# Side-chain preferences of a minibinder against a DUF4262 protein

The target was a DUF4262 domain-containing protein from Pseudomonadota, possibly a single domain of it. Its binding site combined helical surfaces with adjoining strands and loops.

Target sequence: MALGKFENGIAAHKNAVADAIEHHGIHVRHVPGYAYTVGCSDIGLPELLVEKMPREQSDELLRLLFLAAERRDTPAKSWDEVAVVTPKPGFESLSVDQVKTRLFDARTHYGHWKISAVKVLVPGVPRD

Starting minibinder, 86 residues: SFKKTKRNIIKQVEGTYSDPDYKNYTDERKNIIKNFLKSIKKTKNKKEALKVILKAYYEVNKKTKDKEDRDLFLYLGMFMMRSEDD

In silico complex, binder last:
């Protein structure tokens, strides 16, 4: 079994995640069915997760939210203070179990499971 | 624990069927996912599961331009390998 090659692949990916965060402030991880951020914790906010959204749209949404938070004159204390899209999304906390089963890149980057995360609740069609 | 980790891995890969982009997956990508799910459900221990995950990792790594799928199985392998680090 090629465990050494597998472990080398993990190390290379960890470095790529760190590089993305250094250059862009966040890494956006896409997996089947959802996407999430790594790096929002560095600006005092929970990581973001969006599910059941096409890859390109989810990537744009997560990056726009981060940029809006990063550009604030006063650091946001919650995602509800960051208003960048219409209609405004909701945010629902992820349980510890959801973090441990879904946010693998975040665990690898931060080295622990003490990670706050919220699911982005994209509103349906706006009122009329 | 192996049983909890296996369940979580299956749940994550099954998320593929709810992916809005699923209709755009190649037949080969769909087959890799289908065969992975069929095989991983039959595993009885960590060693068997790692073999199944590693096979999927190599198939995706060689046959897809989509880095994210490759990295998914890489992380599932890491998670299974280190499932007792809690």

Every structure and binding effect described here was predicted by computation, not measured. Each variant was built on, and compared with, the best design so far, called the current lead.

## The first helix and the patch around target Phe6

The first variant had leucine in place of Gln12, a residue of the binder's first helix that hydrogen-bonded to target Tyr34 and lay against it and Phe104. Predicted affinity increased, and this became the current lead. Leu12 only grazed target Val31, Pro32, Tyr34, Thr101 and Phe104, but these largely nonpolar surroundings may have suited a hydrocarbon better than an amide.

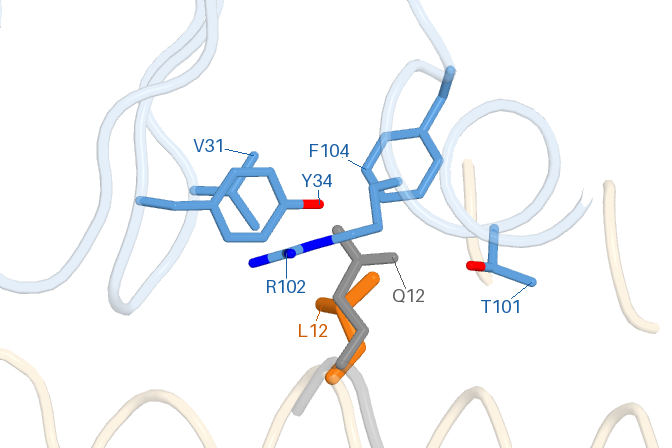
Leucine (orange) in place of Gln12 (gray), with target residues including Tyr34 and Phe104 in blue. Throughout, dashed lines are the polar contacts of just the one model drawn; the text follows the consensus of the predictions, so the two can differ.

Leucine in place of Asp21 was paired with glutamine in place of Leu74. Asp21, in a binder loop, touched target Pro54 and hydrogen-bonded to the Arg55 backbone; Leu74, in the fourth helix, rested on target Phe6, Gly9 and Ile10. Predicted affinity fell sharply, and no reliable complex was modelled. Either the loss of a hydrogen-bonding group or added polarity on a hydrophobic patch could have been responsible.

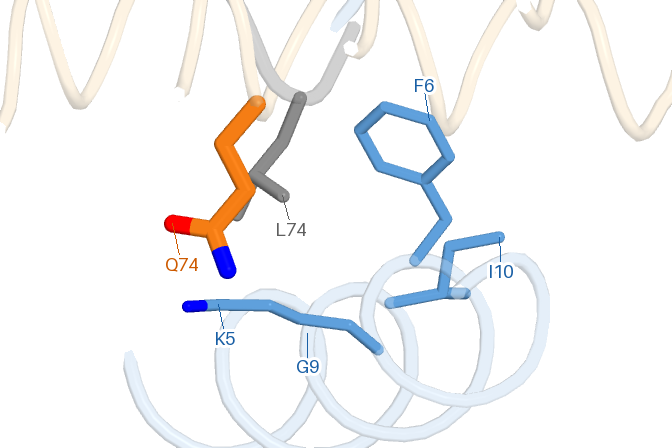
Glutamine in place of Leu74, with target Phe6, Gly9 and Ile10.

Lysine in place of Leu74 came with histidine in place of Tyr57, a third-helix residue that brushed target Lys5. The pair decreased predicted affinity and left the binder's placement uncertain. A charge on the hydrophobic patch was a plausible cause, though not an isolated one.

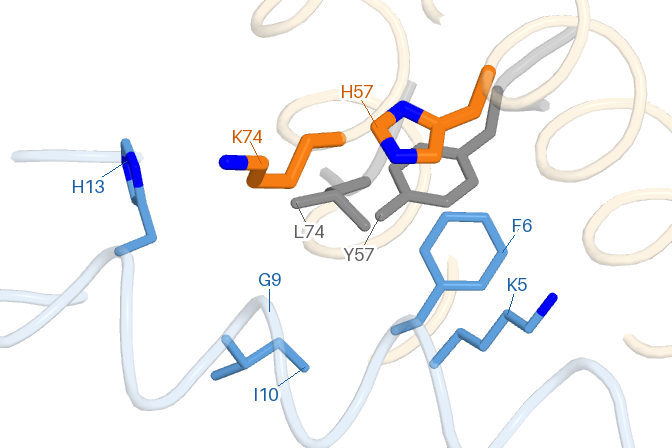
Lysine in place of Leu74 and histidine in place of Tyr57, with target Lys5, Phe6 and Ile10.

Another variant combined valine in place of the lightly engaged Leu12 with glutamine in place of Asp19, a loop residue hydrogen-bonded to the backbone of target Gly33. A large decrease in predicted affinity followed, without a dependable structure. Valine may have been too short for its site, or glutamine too long for the backbone bond.

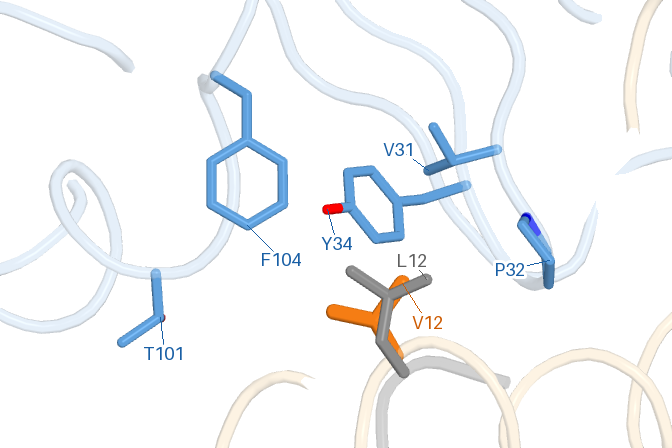
Valine in place of Leu12, with target Val31, Tyr34 and Phe104.

Methionine in place of Leu12 and valine in place of Leu74 altered the side chains facing target Tyr34 and Phe6, respectively. Predicted affinity dropped steeply, and the binding geometry was unresolved. Both replacements were nonpolar, suggesting that shape mattered at one or both positions.

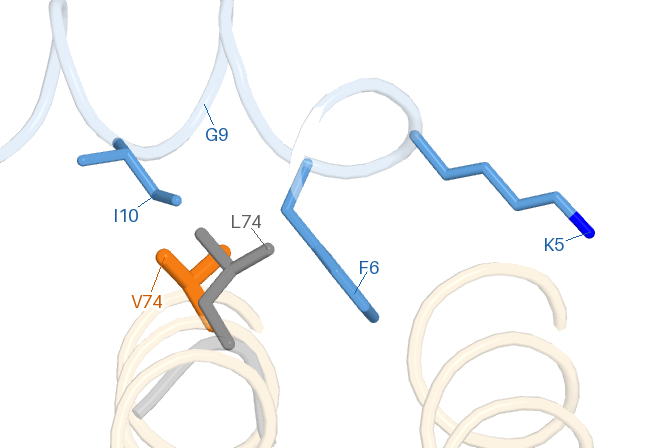
Valine in place of Leu74, with target Phe6, Gly9 and Ile10.

## Around target Gly33, Tyr34 and Arg55

Phenylalanine in place of Asp19 changed only the binder's partner for target Gly33. Predicted affinity decreased greatly, with no trustworthy model of the complex. The ring could not have reproduced the carboxylate's hydrogen bond, which probably contributed.

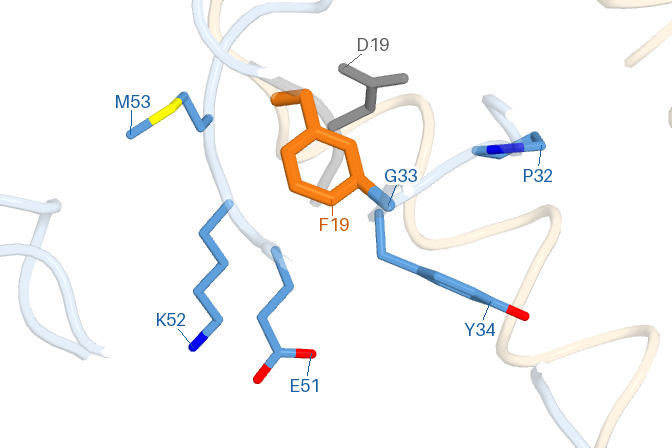
Phenylalanine in place of Asp19, with target Pro32, Gly33 and Tyr34.

Tyrosine in place of Asp19 offered the same backbone site a ring bearing a hydroxyl. Again predicted affinity was far lower and the arrangement uncertain. A hydroxyl on a bulky ring was apparently no substitute for a compact carboxylate.

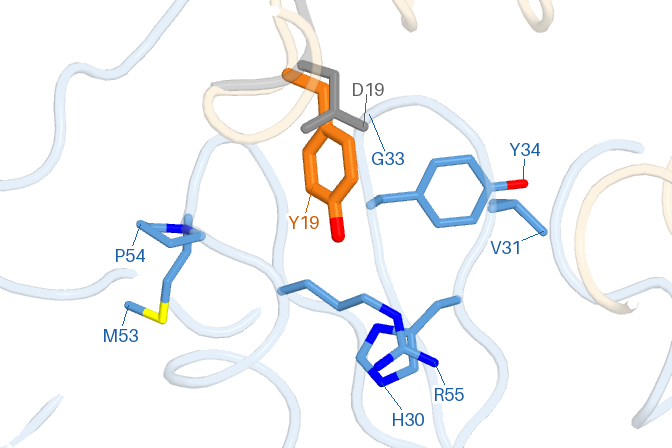
Tyrosine in place of Asp19, with target Gly33, Tyr34 and Arg55.

Isoleucine in place of Leu12 moved the branch point of the side chain near target Tyr34 and Phe104. Predicted affinity was essentially unchanged, and leucine was retained. Ile12 skimmed target Val31, Pro32 and Thr101, while binder Tyr75 lost some contacts. The position seemed to accept either isomer.

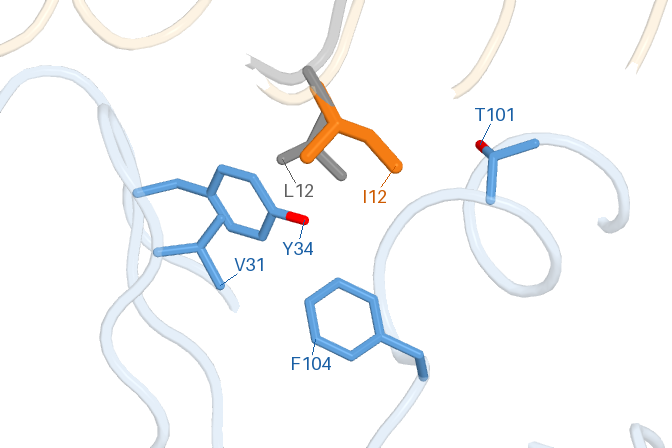
Isoleucine in place of Leu12, with target Val31, Tyr34, Thr101 and Phe104.

Next came tyrosine in place of Asp21, which met target Pro54 and the Arg55 backbone. The decrease in predicted affinity was large, and the binder could not be placed reliably. As at position 19, a small acid seemed to fit better than a ring.

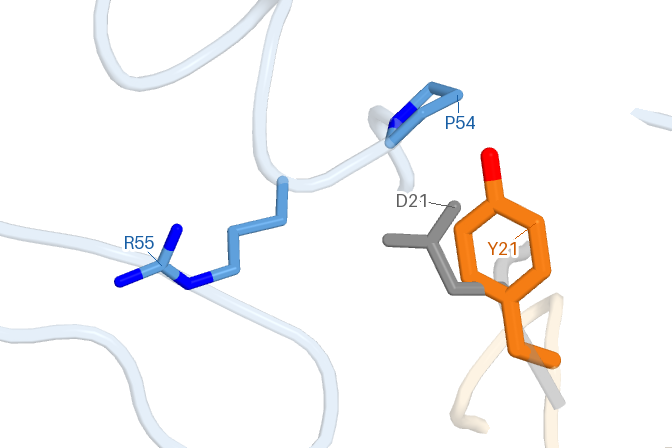
Tyrosine in place of Asp21, with target Pro54 and Arg55.

## The fourth helix and target Arg29

One variant carried aspartate in place of both Asn8 and Tyr75. Asn8 touched target Thr101; Tyr75 lay against target Ile10, His13 and Phe104 and hydrogen-bonded to Asp105 and Thr108. Predicted affinity rose, and both replacements entered the current lead. Asp75 kept the Phe104 contact and formed a salt bridge with target Arg29, while Asp8 still touched Thr101. The bridge may have outweighed repulsion of Asp75 by target Asp105 and of Asp8 by target Asp97, but neither replacement was tested alone.

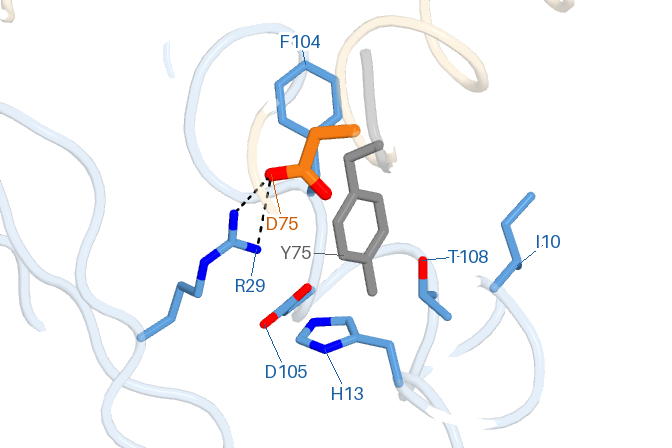
Aspartate in place of Tyr75, with target Arg29, Phe104 and Asp105.

Serine in place of Asp71 accompanied valine in place of Leu74. Both original residues touched target His13; Asp71 also made a backbone hydrogen bond with target Arg29, and Leu74 covered the Phe6 patch. Predicted affinity fell markedly, leaving no credible complex. Both variants containing Val74 had thus fared poorly, hinting that it lacked leucine's reach, although each carried a second replacement.

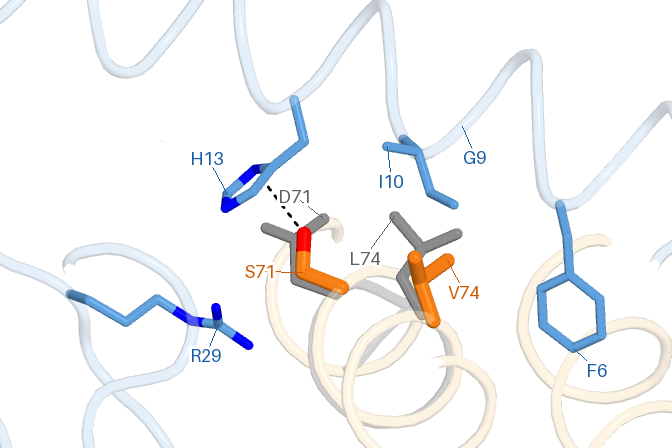
Valine in place of Leu74 and serine in place of Asp71, with target Phe6, His13 and Arg29.

## The target loops and neighbouring contacts

Tryptophan was introduced in place of Pro20, a binder loop residue lying against target Lys52, Met53 and Pro54. This lowered predicted affinity. Trp20 touched the same residues, so the contacts did not explain the result; proline's rigidity may have helped shape the loop.

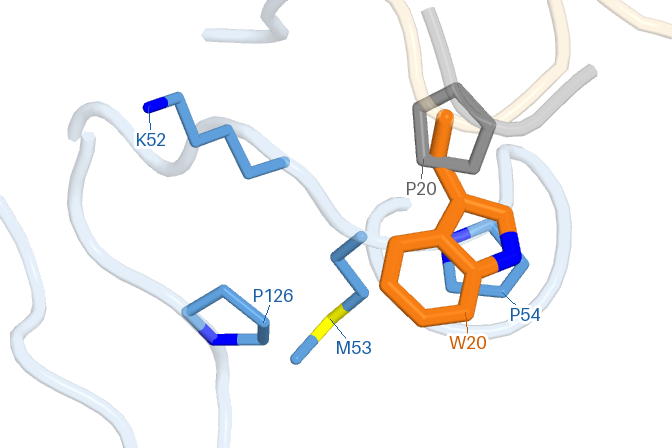
Tryptophan in place of Pro20, with target Lys52, Met53 and Pro54.

Leucine in place of that same Pro20 was combined with tryptophan in place of Glu68, a fourth-helix residue that touched target His30 and formed a salt bridge with Arg55. Predicted affinity decreased sharply, and no dependable arrangement emerged. A looser loop, removal of the charge, or both could account for this.

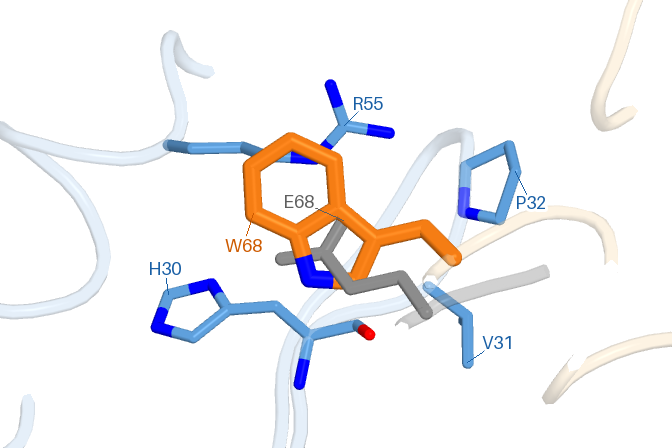
Tryptophan in place of Glu68, with target His30 and Arg55.

Aspartate in place of Tyr57, which now rested on target Phe6, was tested with isoleucine in place of Asp69, which just reached target Pro32. Predicted affinity declined. Neither new side chain held a consistent target contact, and losing the aromatic cover over Phe6 may have contributed.

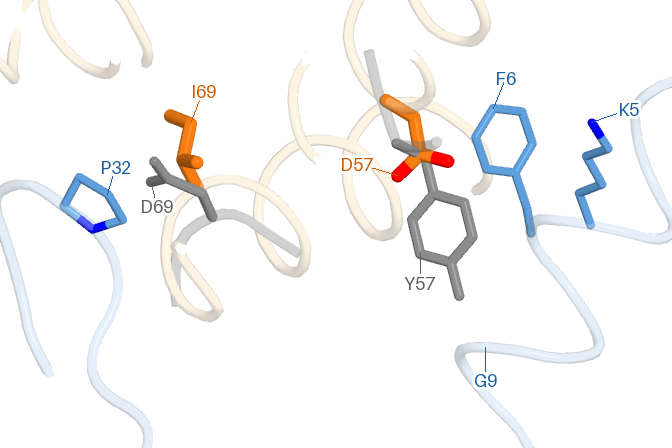
Aspartate in place of Tyr57 and isoleucine in place of Asp69, with target Phe6 and Pro32.

The binder loop then received lysine in place of Asp21, still bonded to the target Arg55 backbone, and tryptophan in place of Tyr25, which grazed target Pro32. Predicted affinity was much reduced and the binding mode unclear. Repulsion between lysine and Arg55 was plausible, though tryptophan's bulk could not be excluded.

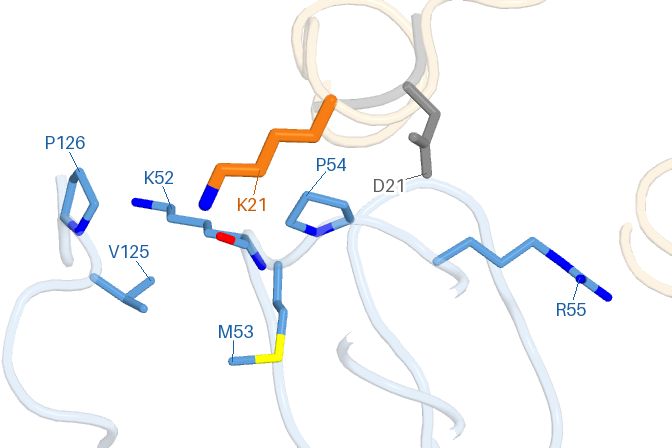
Lysine in place of Asp21, with the variant laid onto the earlier design's pose beside target Pro54 and Arg55.

## Target Arg107, the third helix and the binder loop

Aspartate in place of Arg82 reversed a fourth-helix charge that lay close to target Arg107. Predicted affinity increased greatly, making this variant the current lead. Asp82 had only marginal contact with Arg107, so relief of repulsion was a likelier explanation than a new bond there. Elsewhere, binder Asp19 and Asp21 gained salt bridges to target Arg55, although the binder's own Arg29 also came near that positive charge.

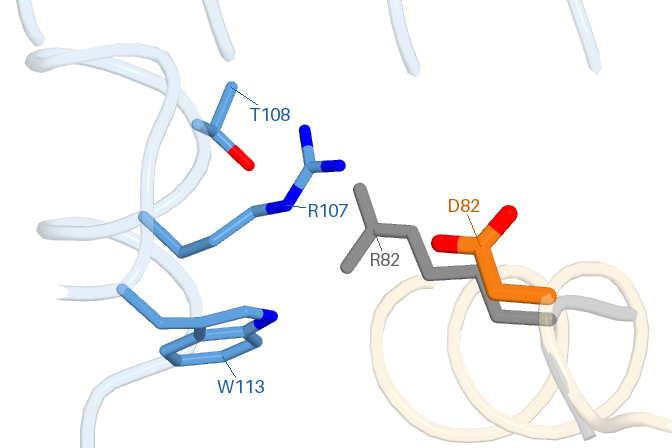
Aspartate in place of Arg82, with target Arg107, Thr108 and Trp113.

Tryptophan in place of Pro20, against target Lys52 to Pro54, reappeared alongside serine in place of Leu54, a third-helix residue touching target Leu3 and Phe6. Predicted affinity dropped steeply. The binder shifted: Trp20 met target Gly33 and Lys52, Ser54 retained only Phe6, and binder Asp19 lost its backbone bond. Tryptophan alone had cost less in an earlier lead, suggesting that the small, polar serine added to the loss.

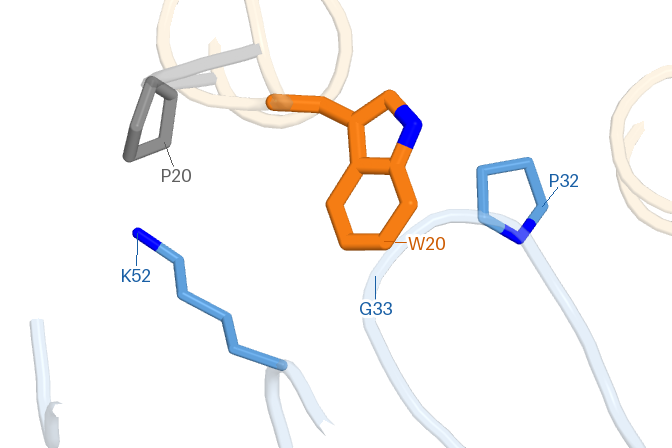
Tryptophan in place of Pro20, with the old binder laid onto the new pose beside target Pro32, Gly33 and Lys52.

Serine in place of Asp19 shortened a residue that by now engaged target Pro32, the Gly33 backbone and Arg55. Predicted affinity decreased. Ser19 merely brushed Gly33, and binder Asp21 also lost its salt bridge. Together with the aromatic variants, this implied that position 19 needed the carboxylate as well as compactness.

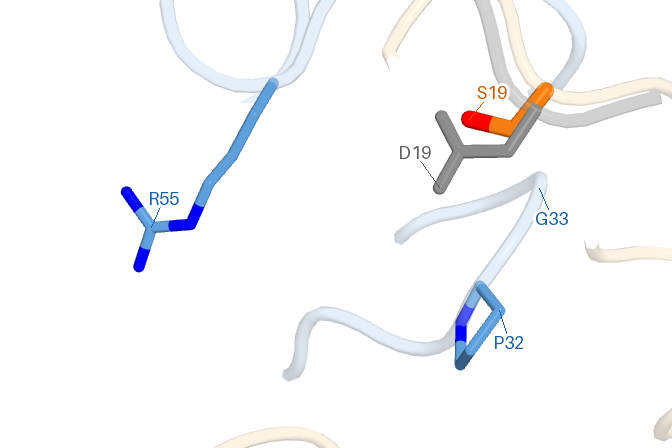
Serine in place of Asp19, with target Pro32, Gly33 and Arg55.

## The interface as a whole

The best design carried leucine in place of Gln12 and aspartate in place of Asn8, Tyr75 and Arg82. Its predicted affinity was far above that of the start, and its interface was modelled with confidence.

Final sequence: SFKKTKRDIIKLVEGTYSDPDYKNYTDERKNIIKNFLKSIKKTKNKKEALKVILKAYYEVNKKTKDKEDRDLFLDLGMFMMDSEDD

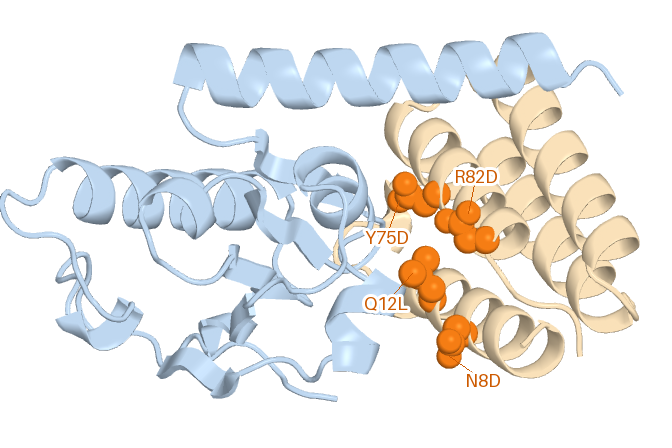
The whole final complex, with the target pale blue, the binder pale orange and side chains that differ from the start as orange spheres.

The predictions favored a binder that met the target's arginines with acids: Asp19, Asp21 and Glu68 around Arg55, Asp75 opposite Arg29, and aspartate rather than arginine at position 82, near Arg107. Single replacements most directly supported Asp82 and the binder's Asp19–Pro20–Asp21 loop, whose short carboxylates also bonded to the target backbone. Asp8 and Asp75 were favored only as a pair.

Nonpolar surfaces were best matched by leucine or isoleucine at binder position 12 and, on the less direct evidence of paired replacements, by Leu54, Tyr57 and Leu74 around target Phe6. The predictions disfavored aromatic rings at binder positions 19 to 21, positive charges facing the target's arginines, and smaller or more polar side chains over the Phe6 patch.